# Designing a nanobody against a Staphylococcaceae enzyme

The target was a protein from Staphylococcaceae, annotated as a pyridoxal phosphate-dependent enzyme and possibly representing just one domain of it. Its binding site comprised several beta strands, the neighbouring loops and the end of the chain.

Target sequence: MNRYITRGIANNLPNILQHQLWQLVSEREQEQTKDNTLVDYFHIFQFNTHRNQLYIKHKQERPAYVKTQKANINQPININKVYIIREDDVDLSYYIMLLPNEY

Starting nanobody: QVQLVESGGGLVQAGGSLRLSCAASGFTFSISTRRWYRQAPGKEREWVAAILNFADQGYYADSVKGRFTISRDNAKNTVYLQMNSLKPEDTAVYYCNVLRFLRGPGREDYWGQGTQVTVSA

Computed backbone of the complex, before any changes:
Amino acid sequence: MNRYITRGIANNLPNILQHQLWQLVSEREQEQTKDNTLVDYFHIFQFNTHRNQLYIKHKQERPAYVKTQKANINQPININKVYIIREDDVDLSYYIMLLPNEY
Amino acid sequence: QVQLVESGGGLVQAGGSLRLSCAASGFTFSISTRRWYRQAPGKEREWVAAILNFADQGYYADSVKGRFTISRDNAKNTVYLQMNSLKPEDTAVYYCNVLRFLRGPGREDYWGQGTQVTVSA
Repeated sequence: MNRYITRGIANNLPNILQHQLWQLVSEREQEQTKDNTLVDYFHIFQFNTHRNQLYIKHKQERPAYVKTQKANINQPININKVYIIREDDVDLSYYIMLLPNEY
Repeated sequence: QVQLVESGGGLVQAGGSLRLSCAASGFTFSISTRRWYRQAPGKEREWVAAILNFADQGYYADSVKGRFTISRDNAKNTVYLQMNSLKPEDTAVYYCNVLRFLRGPGREDYWGQGTQVTVSA
């Protein structure tokens, strides 16, 4: 399954964070499969700093899901939200990581 | 809102070429998948090709690989299907489609009215 990123992601999101977001999607999809939960194809990631630590809030809307964890880096980033969308069809499956203004 | 209009169909001899166009309106530069399907009389509609509107890579059904090429022009909001080495079995109504992603498990499909391609022996 192909993983695409937009130019905005490539230019603005550090690779360590990109890898972490991909891991979070994989973990969530495994949980959804185990629990026989409907797969939400739309992942929302919000970045917040608290006491000089970068945190990632991973959200899905239907069904509602929220998980917050520490980012694998502490350097400042100029992005506050990222989307990962999955397309899953019989003949074509892929993911795309993008900024909200690229949606 | 979304409208898709196919053009470029017609009658062509086996071995010939046609270029189909699908112009879209009411839809602006979002993450979407643009697709071609075809339906021969008495058969189910089958997928032919797809292109992501954010990438140049085309995807093809095995029956058309090497003969058909999908491409896009986002400035014109148009996708193309270049069909070479046409065979009588390519005779069908060709439909273009756009798939939009919704939040949650839902998605929306939009379809054009189709354009006839007839390939004579």

Residues were numbered sequentially along each chain, without an antibody numbering scheme. Nothing was measured in a laboratory: every structure was computed, and each effect was judged from the predicted interface. Each candidate carried replacements in the binder and was compared with the incumbent, the best design up to that point.

Candidate 1. G104P replaced a CDR3 glycine whose backbone hydrogen-bonded to target Asp40. The candidate ranked higher and became the incumbent. The proline lay against target Arg62, while binder Phe101 and Leu102 gained contact with target Tyr41, and binder Ile31 with target Ile96. Proline restricts the backbone, so it may have steadied this version of the loop.

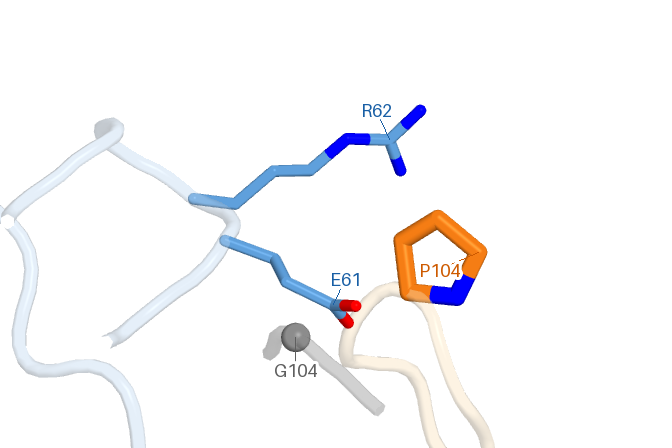
G104P near target Glu61 and Arg62, with the old side chain gray, the new one orange and target residues blue. Each close-up shows one of several predicted models, with close polar atoms joined by dashes; only those that persist from model to model count as bonds in the text.

Candidate 2. Q57T changed a CDR2 residue that grazed target Tyr4. In CDR3, P105G removed a proline resting against target Asp40, Tyr41 and Arg62, and G106R replaced a glycine whose backbone bonded to Tyr41. The candidate ranked far lower. It could not be placed reliably on the target, so neither the new contacts nor the responsible replacement could be identified.

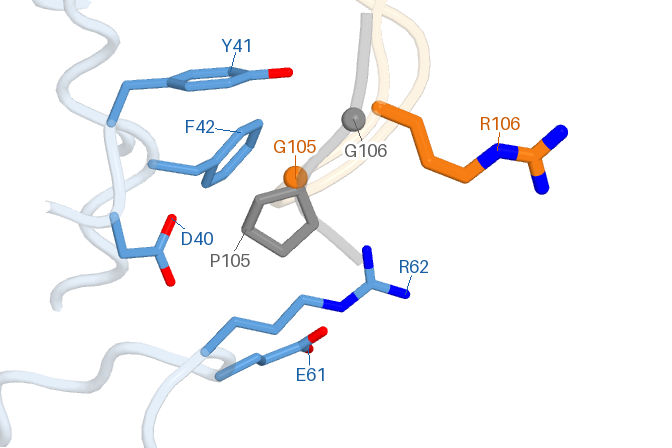
P105G and G106R with target Asp40, Tyr41 and Arg62.

Candidate 3. R107Y replaced a CDR3 arginine that formed a salt bridge with target Asp89. Predicted binding was reduced. The tyrosine only brushed target Tyr41 and Arg86, and a neutral ring probably could not substitute for a positive charge beside this acidic patch.

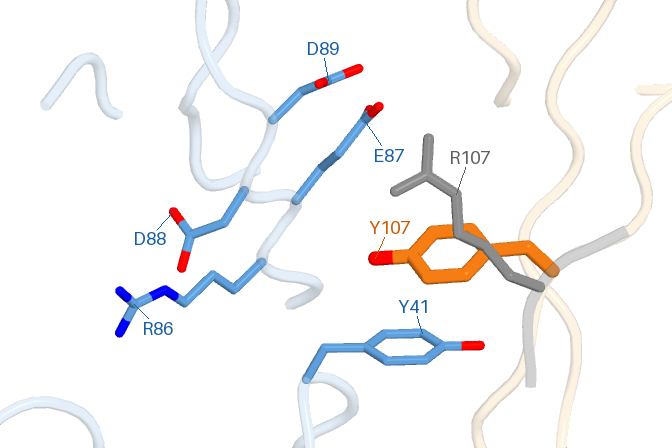
R107Y near target Tyr41, Arg86 and Asp89.

Candidate 4. In CDR2, A50N changed a residue in slight contact with target Leu92, and Y59R removed a tyrosine that lay against Leu92 and hydrogen-bonded to target Asn2 and Tyr4. In CDR3, L99V shortened a side chain touching target Glu87, and P105R replaced the proline against target Asp40, Tyr41 and Arg62. The predicted effect was strongly negative, and no dependable binding arrangement emerged. Losing the tyrosine's hydrogen bonds may have contributed, but that replacement was not isolated.

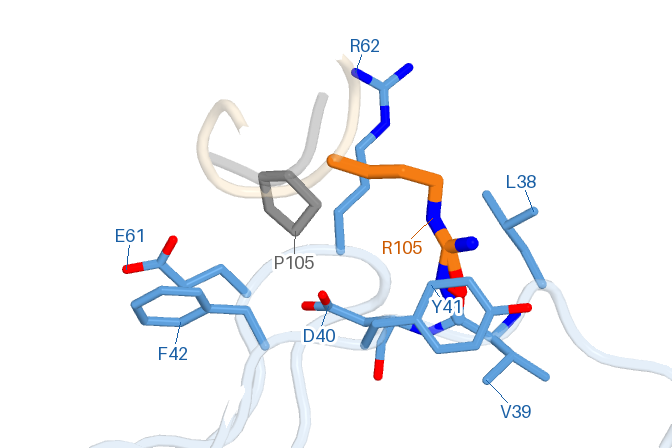
P105R with target Asp40, Tyr41 and Arg62.

Candidate 5. L52V shortened a CDR2 leucine lying against target Tyr4 and Tyr94. In CDR3, L99S replaced the leucine at target Glu87, and G106A the glycine bonded to target Tyr41. This candidate came out far behind in the prediction, with its position on the target uncertain. Trimming both leucines may have sacrificed useful packing.

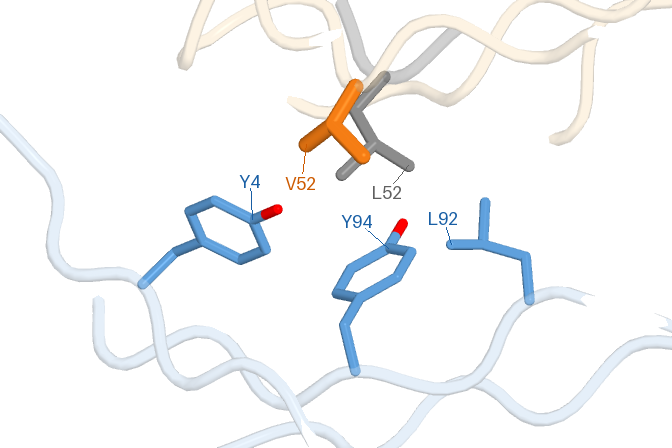
L52V with target Tyr4, Leu92 and Tyr94.

Candidate 6. F29S changed a CDR1 residue with no consistent target contact, and P104G removed the proline against target Arg62. R103L replaced a CDR3 arginine that touched target Phe42 and Ile44, formed a salt bridge with Glu61 and hydrogen-bonded to Tyr83. The set was predicted to weaken binding. The leucine still reached Tyr83 but could make neither polar bond, and the loop lost contacts with target Asp40 and Tyr41. Both the lost charge and the undoing of G104P were plausible causes.

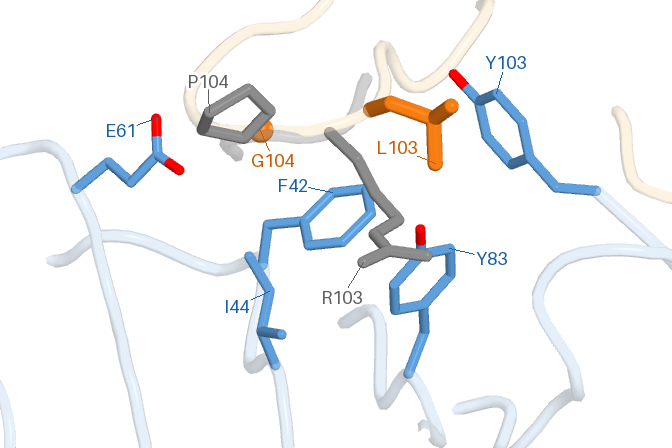
R103L and P104G near target Phe42, Glu61 and Tyr83.

Candidate 7. G106R, now alone, replaced the glycine whose backbone bonded to target Tyr41. It ranked lower. The arginine found no lasting partner, and although the loop gained contacts with target Phe42 and Tyr103, it lost others with Tyr41 and Arg62. With prolines at binder positions 104 and 105, the loop may have needed glycine's flexibility here.

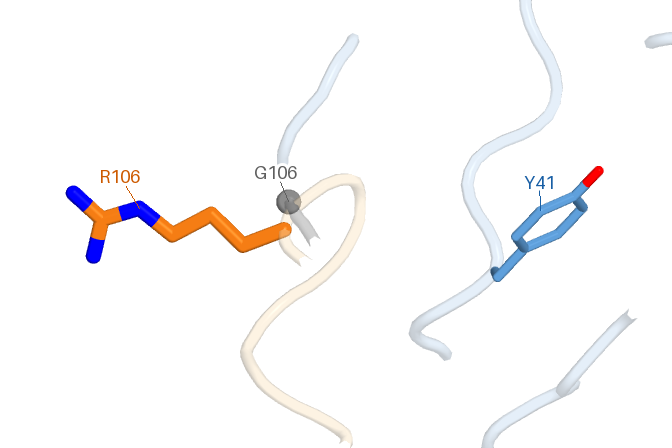
G106R near target Tyr41.

Candidate 8. In CDR1, I31L altered a side chain touching target Ile96 and Leu98, and R35M removed salt bridges to target Glu87 and Asp89. In CDR3, R107L removed another bridge to Asp89. Predicted binding was greatly reduced, and the complex could not be modelled with confidence. Stripping positive charge from opposite the acidic patch was a likely cause, consistent with candidate 3.

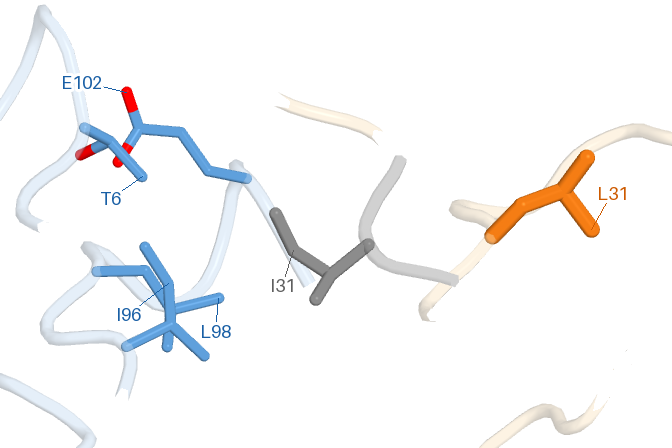
I31L with target Ile96 and Leu98.

Candidate 9. S30R lengthened a CDR1 residue that touched target Glu102. Predicted binding was essentially unchanged, and the incumbent stayed. The arginine hydrogen-bonded to the backbone of target Asn101 and lay against Glu102 and Tyr103, while binder Arg35 gained a salt bridge to target Asp91. These extra contacts brought no evident advantage.

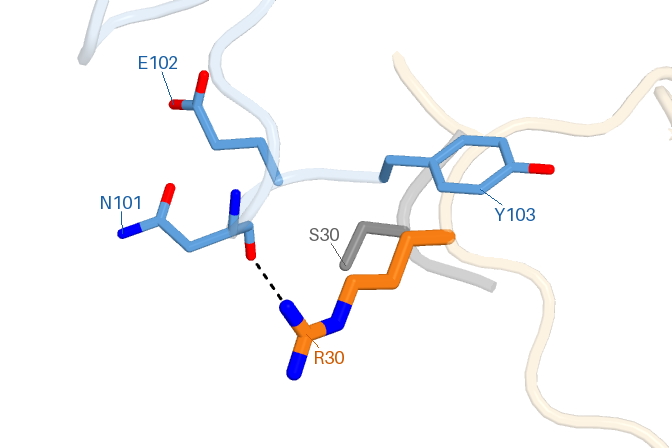
S30R beside target Asn101, Glu102 and Tyr103.

Candidate 10. R103G removed the arginine bonded to target Glu61 and Tyr83, P104L replaced the proline against target Arg62, and R107S removed a salt bridge to target Asp89. The candidate ranked far lower and yielded no trustworthy placement. Losing both CDR3 arginines probably deprived the loop of its charged anchors.

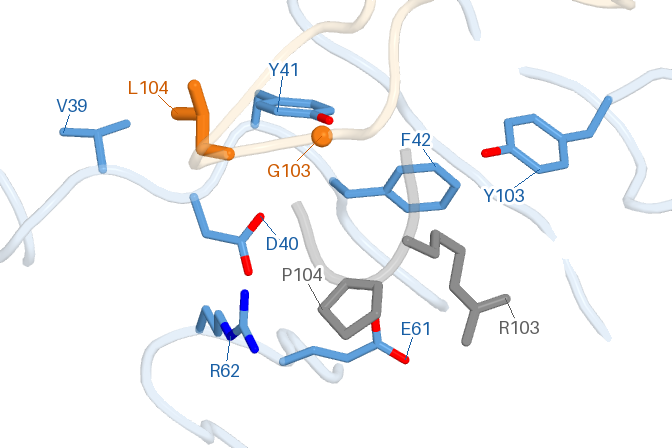
R103G and P104L with target Phe42, Glu61 and Arg62.

Candidate 11. S30R again replaced the serine at target Glu102. F101P removed a CDR3 ring touching target Tyr41, Ile85 and Glu87, and P105G removed the proline against target Asp40, Tyr41 and Arg62. The predicted effect was strongly positive, making this the incumbent. Binder Pro101 kept the Ile85 contact and a backbone bond to target Tyr103, and the backbone of binder Gly105 bonded to Asp40. Binder Arg30 bonded to target Asn101, and binder Ile31 and Arg100 gained contact with Tyr103. Some bonds to target Glu87 and Tyr94 were lost. Since S30R alone had been neutral, the gain probably involved redistributing stiffness and flexibility within CDR3.

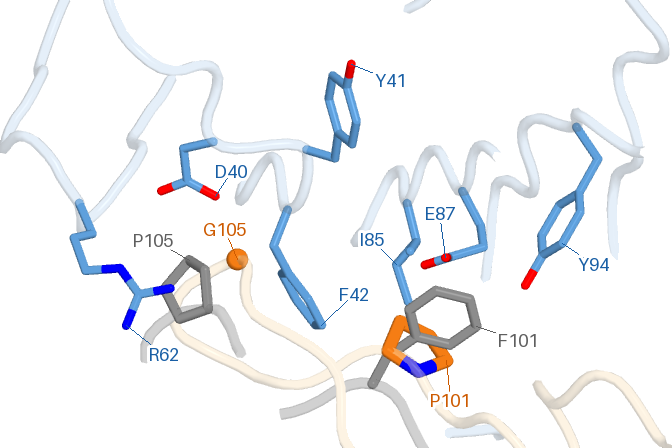
F101P and P105G near target Asp40, Tyr41 and Ile85.

Candidate 12. D56P in CDR2 and D109E in CDR3 changed residues with no consistent target contact. P104G removed a proline touching target Glu61 and Arg62, and G106R replaced a glycine that now only skimmed Arg62. The candidate came out far ahead in the prediction and became the incumbent. Binder Gly104 bonded through its backbone to Arg62, and binder Arg106 lay against that residue despite their like charges. Framework Trp47 reached target Val90, while binder Pro56 and Glu109 still made no steady contact. Glycines at 104 and 105 may have let the loop accommodate the arginine that hurt in candidate 7, though no replacement could be credited individually.

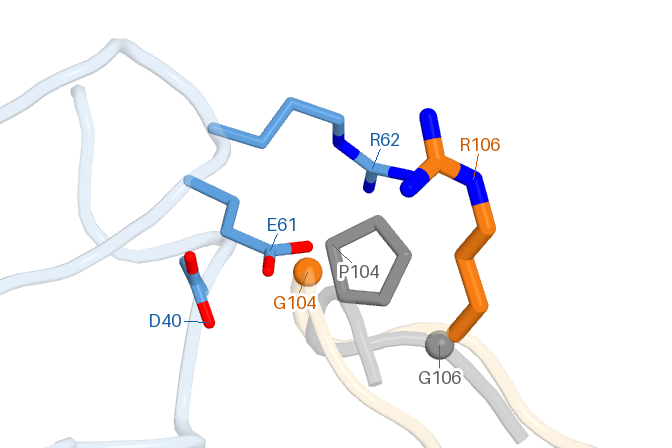
P104G and G106R near target Asp40, Glu61 and Arg62.

Candidate 13. L102W enlarged a CDR3 residue that lightly touched target Phe42 and Tyr103. It was predicted to weaken binding sharply. The tryptophan's backbone bonded to target Glu87, but binder Arg103 lost packing against target Ile44 and Glu61, and binder Ile31 lost contact with Tyr103. The bulky ring probably displaced the loop.

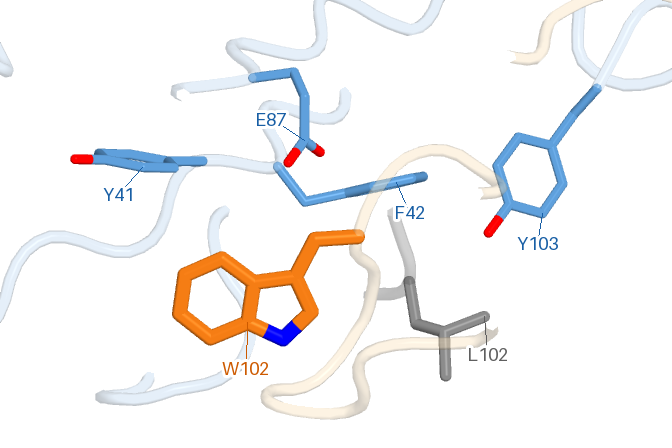
L102W near target Phe42, Glu87 and Tyr103.

Candidate 14. R30T replaced the arginine at target Asn101 and Glu102, and R103G the one bonded to target Glu61 and Tyr83. P101F and G105P restored starting residues in place of those contacting target Ile85, Tyr103 and Asp40. The result ranked far lower. Binder Thr30 and Gly103 made only faint contacts, Phe101 lay against target Glu87 and Tyr94, and Pro105 had no regular partner. Losing the arginine at 103 and reversing the loop replacements of candidate 11 may both have mattered.

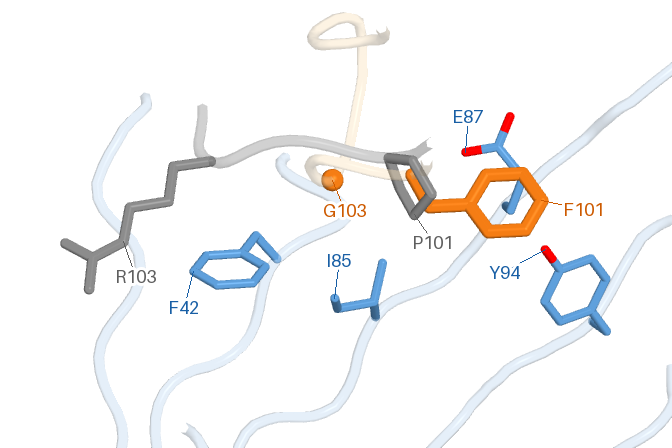
R103G and P101F near target Phe42, Ile85, Glu87 and Tyr94.

Candidate 15. P101E replaced the proline at target Ile85 and Tyr103, while G104F and R106Y put rings in place of residues contacting target Arg62. Predicted binding fell steeply. Binder Phe104 bonded to target Glu61 instead, and binder Tyr106 still touched Arg62. Binder Glu101 kept the proline's contacts but sat close to target Glu87, which lost its salt bridge to binder Arg107. Repulsion between the glutamates was one plausible contributor.

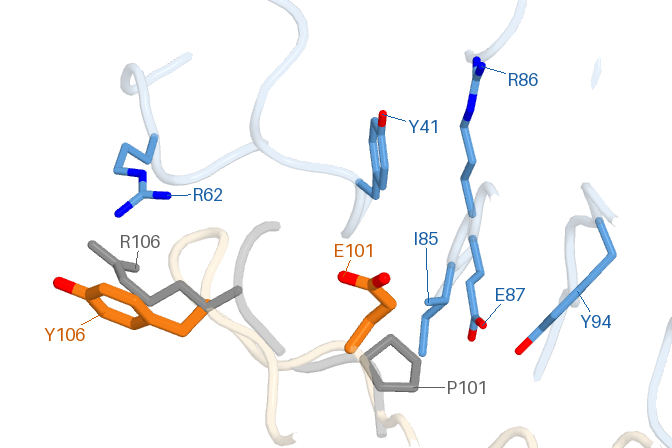
P101E and R106Y near target Arg62, Ile85 and Glu87.

Candidate 16. R30N shortened the residue at target Asn101 and Glu102, R35K changed the arginine paired with target Asp89, and F54L removed a CDR2 ring lying against target Tyr4, Tyr94 and Ile96. The candidate finished far behind in the prediction. The lysine kept the salt bridge, but the asparagine made only glancing contacts and the leucine left all the ring's partners. Binder Ile31 also lost Ile96, suggesting that poorer hydrophobic packing contributed.

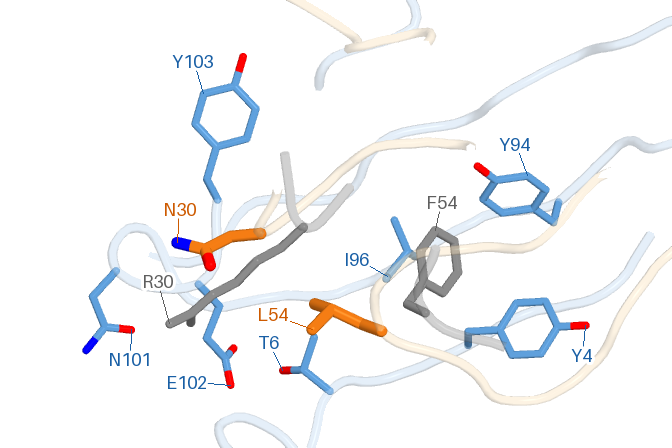
R30N and F54L near target Tyr4, Tyr94, Ile96 and Glu102.

Candidate 17. G104L replaced the glycine whose backbone bonded to target Arg62. The predicted effect was negative. The leucine touched target Glu61, but the backbone bond disappeared, and binder Arg103 and Arg106 lost packing against Glu61 and Arg62, respectively. This version of the loop seemed to prefer a small, flexible residue here.

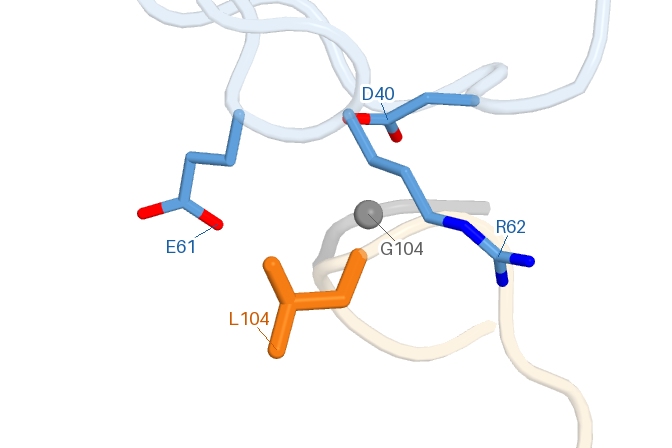
G104L near target Glu61 and Arg62.

The best design was candidate 12, which ranked far higher than the start and had a confidently predicted interface. It carried S30R, D56P, F101P, P105G, G106R and D109E, with position 104 back to glycine.

Final nanobody: QVQLVESGGGLVQAGGSLRLSCAASGFTFRISTRRWYRQAPGKEREWVAAILNFAPQGYYADSVKGRFTISRDNAKNTVYLQMNSLKPEDTAVYYCNVLRPLRGGRREEYWGQGTQVTVSA

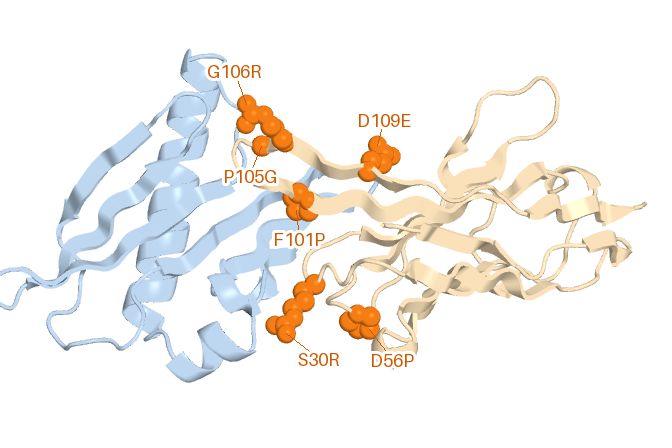
The final complex, with the target pale blue, the binder pale orange and side chains differing from the start as orange spheres.

The predictions favored hydrophobic and aromatic side chains at binder positions 31, 52, 54 and 59, covering target Tyr4, Leu92, Tyr94, Ile96 and Leu98. They also favored positive charge at binder 35 and 107, facing target Glu87 and Asp89, and arginine at binder 103, reaching target Phe42, Glu61 and Tyr83. Much of this evidence came from combined replacements, although position 107 was tested alone.

In CDR3, the preferred arrangement had proline at 101 against target Ile85 and glycines at 104 and 105 offering backbone bonds to target Arg62 and Asp40. Preferences at 104 and 106 appeared to depend on the surrounding loop. The predictions argued against added bulk at binder 102 or 104 and against losing the arginines that paired with target acids. More tentatively, they disfavored an acidic residue near target Glu87 or the loss of the binder's ring at 54.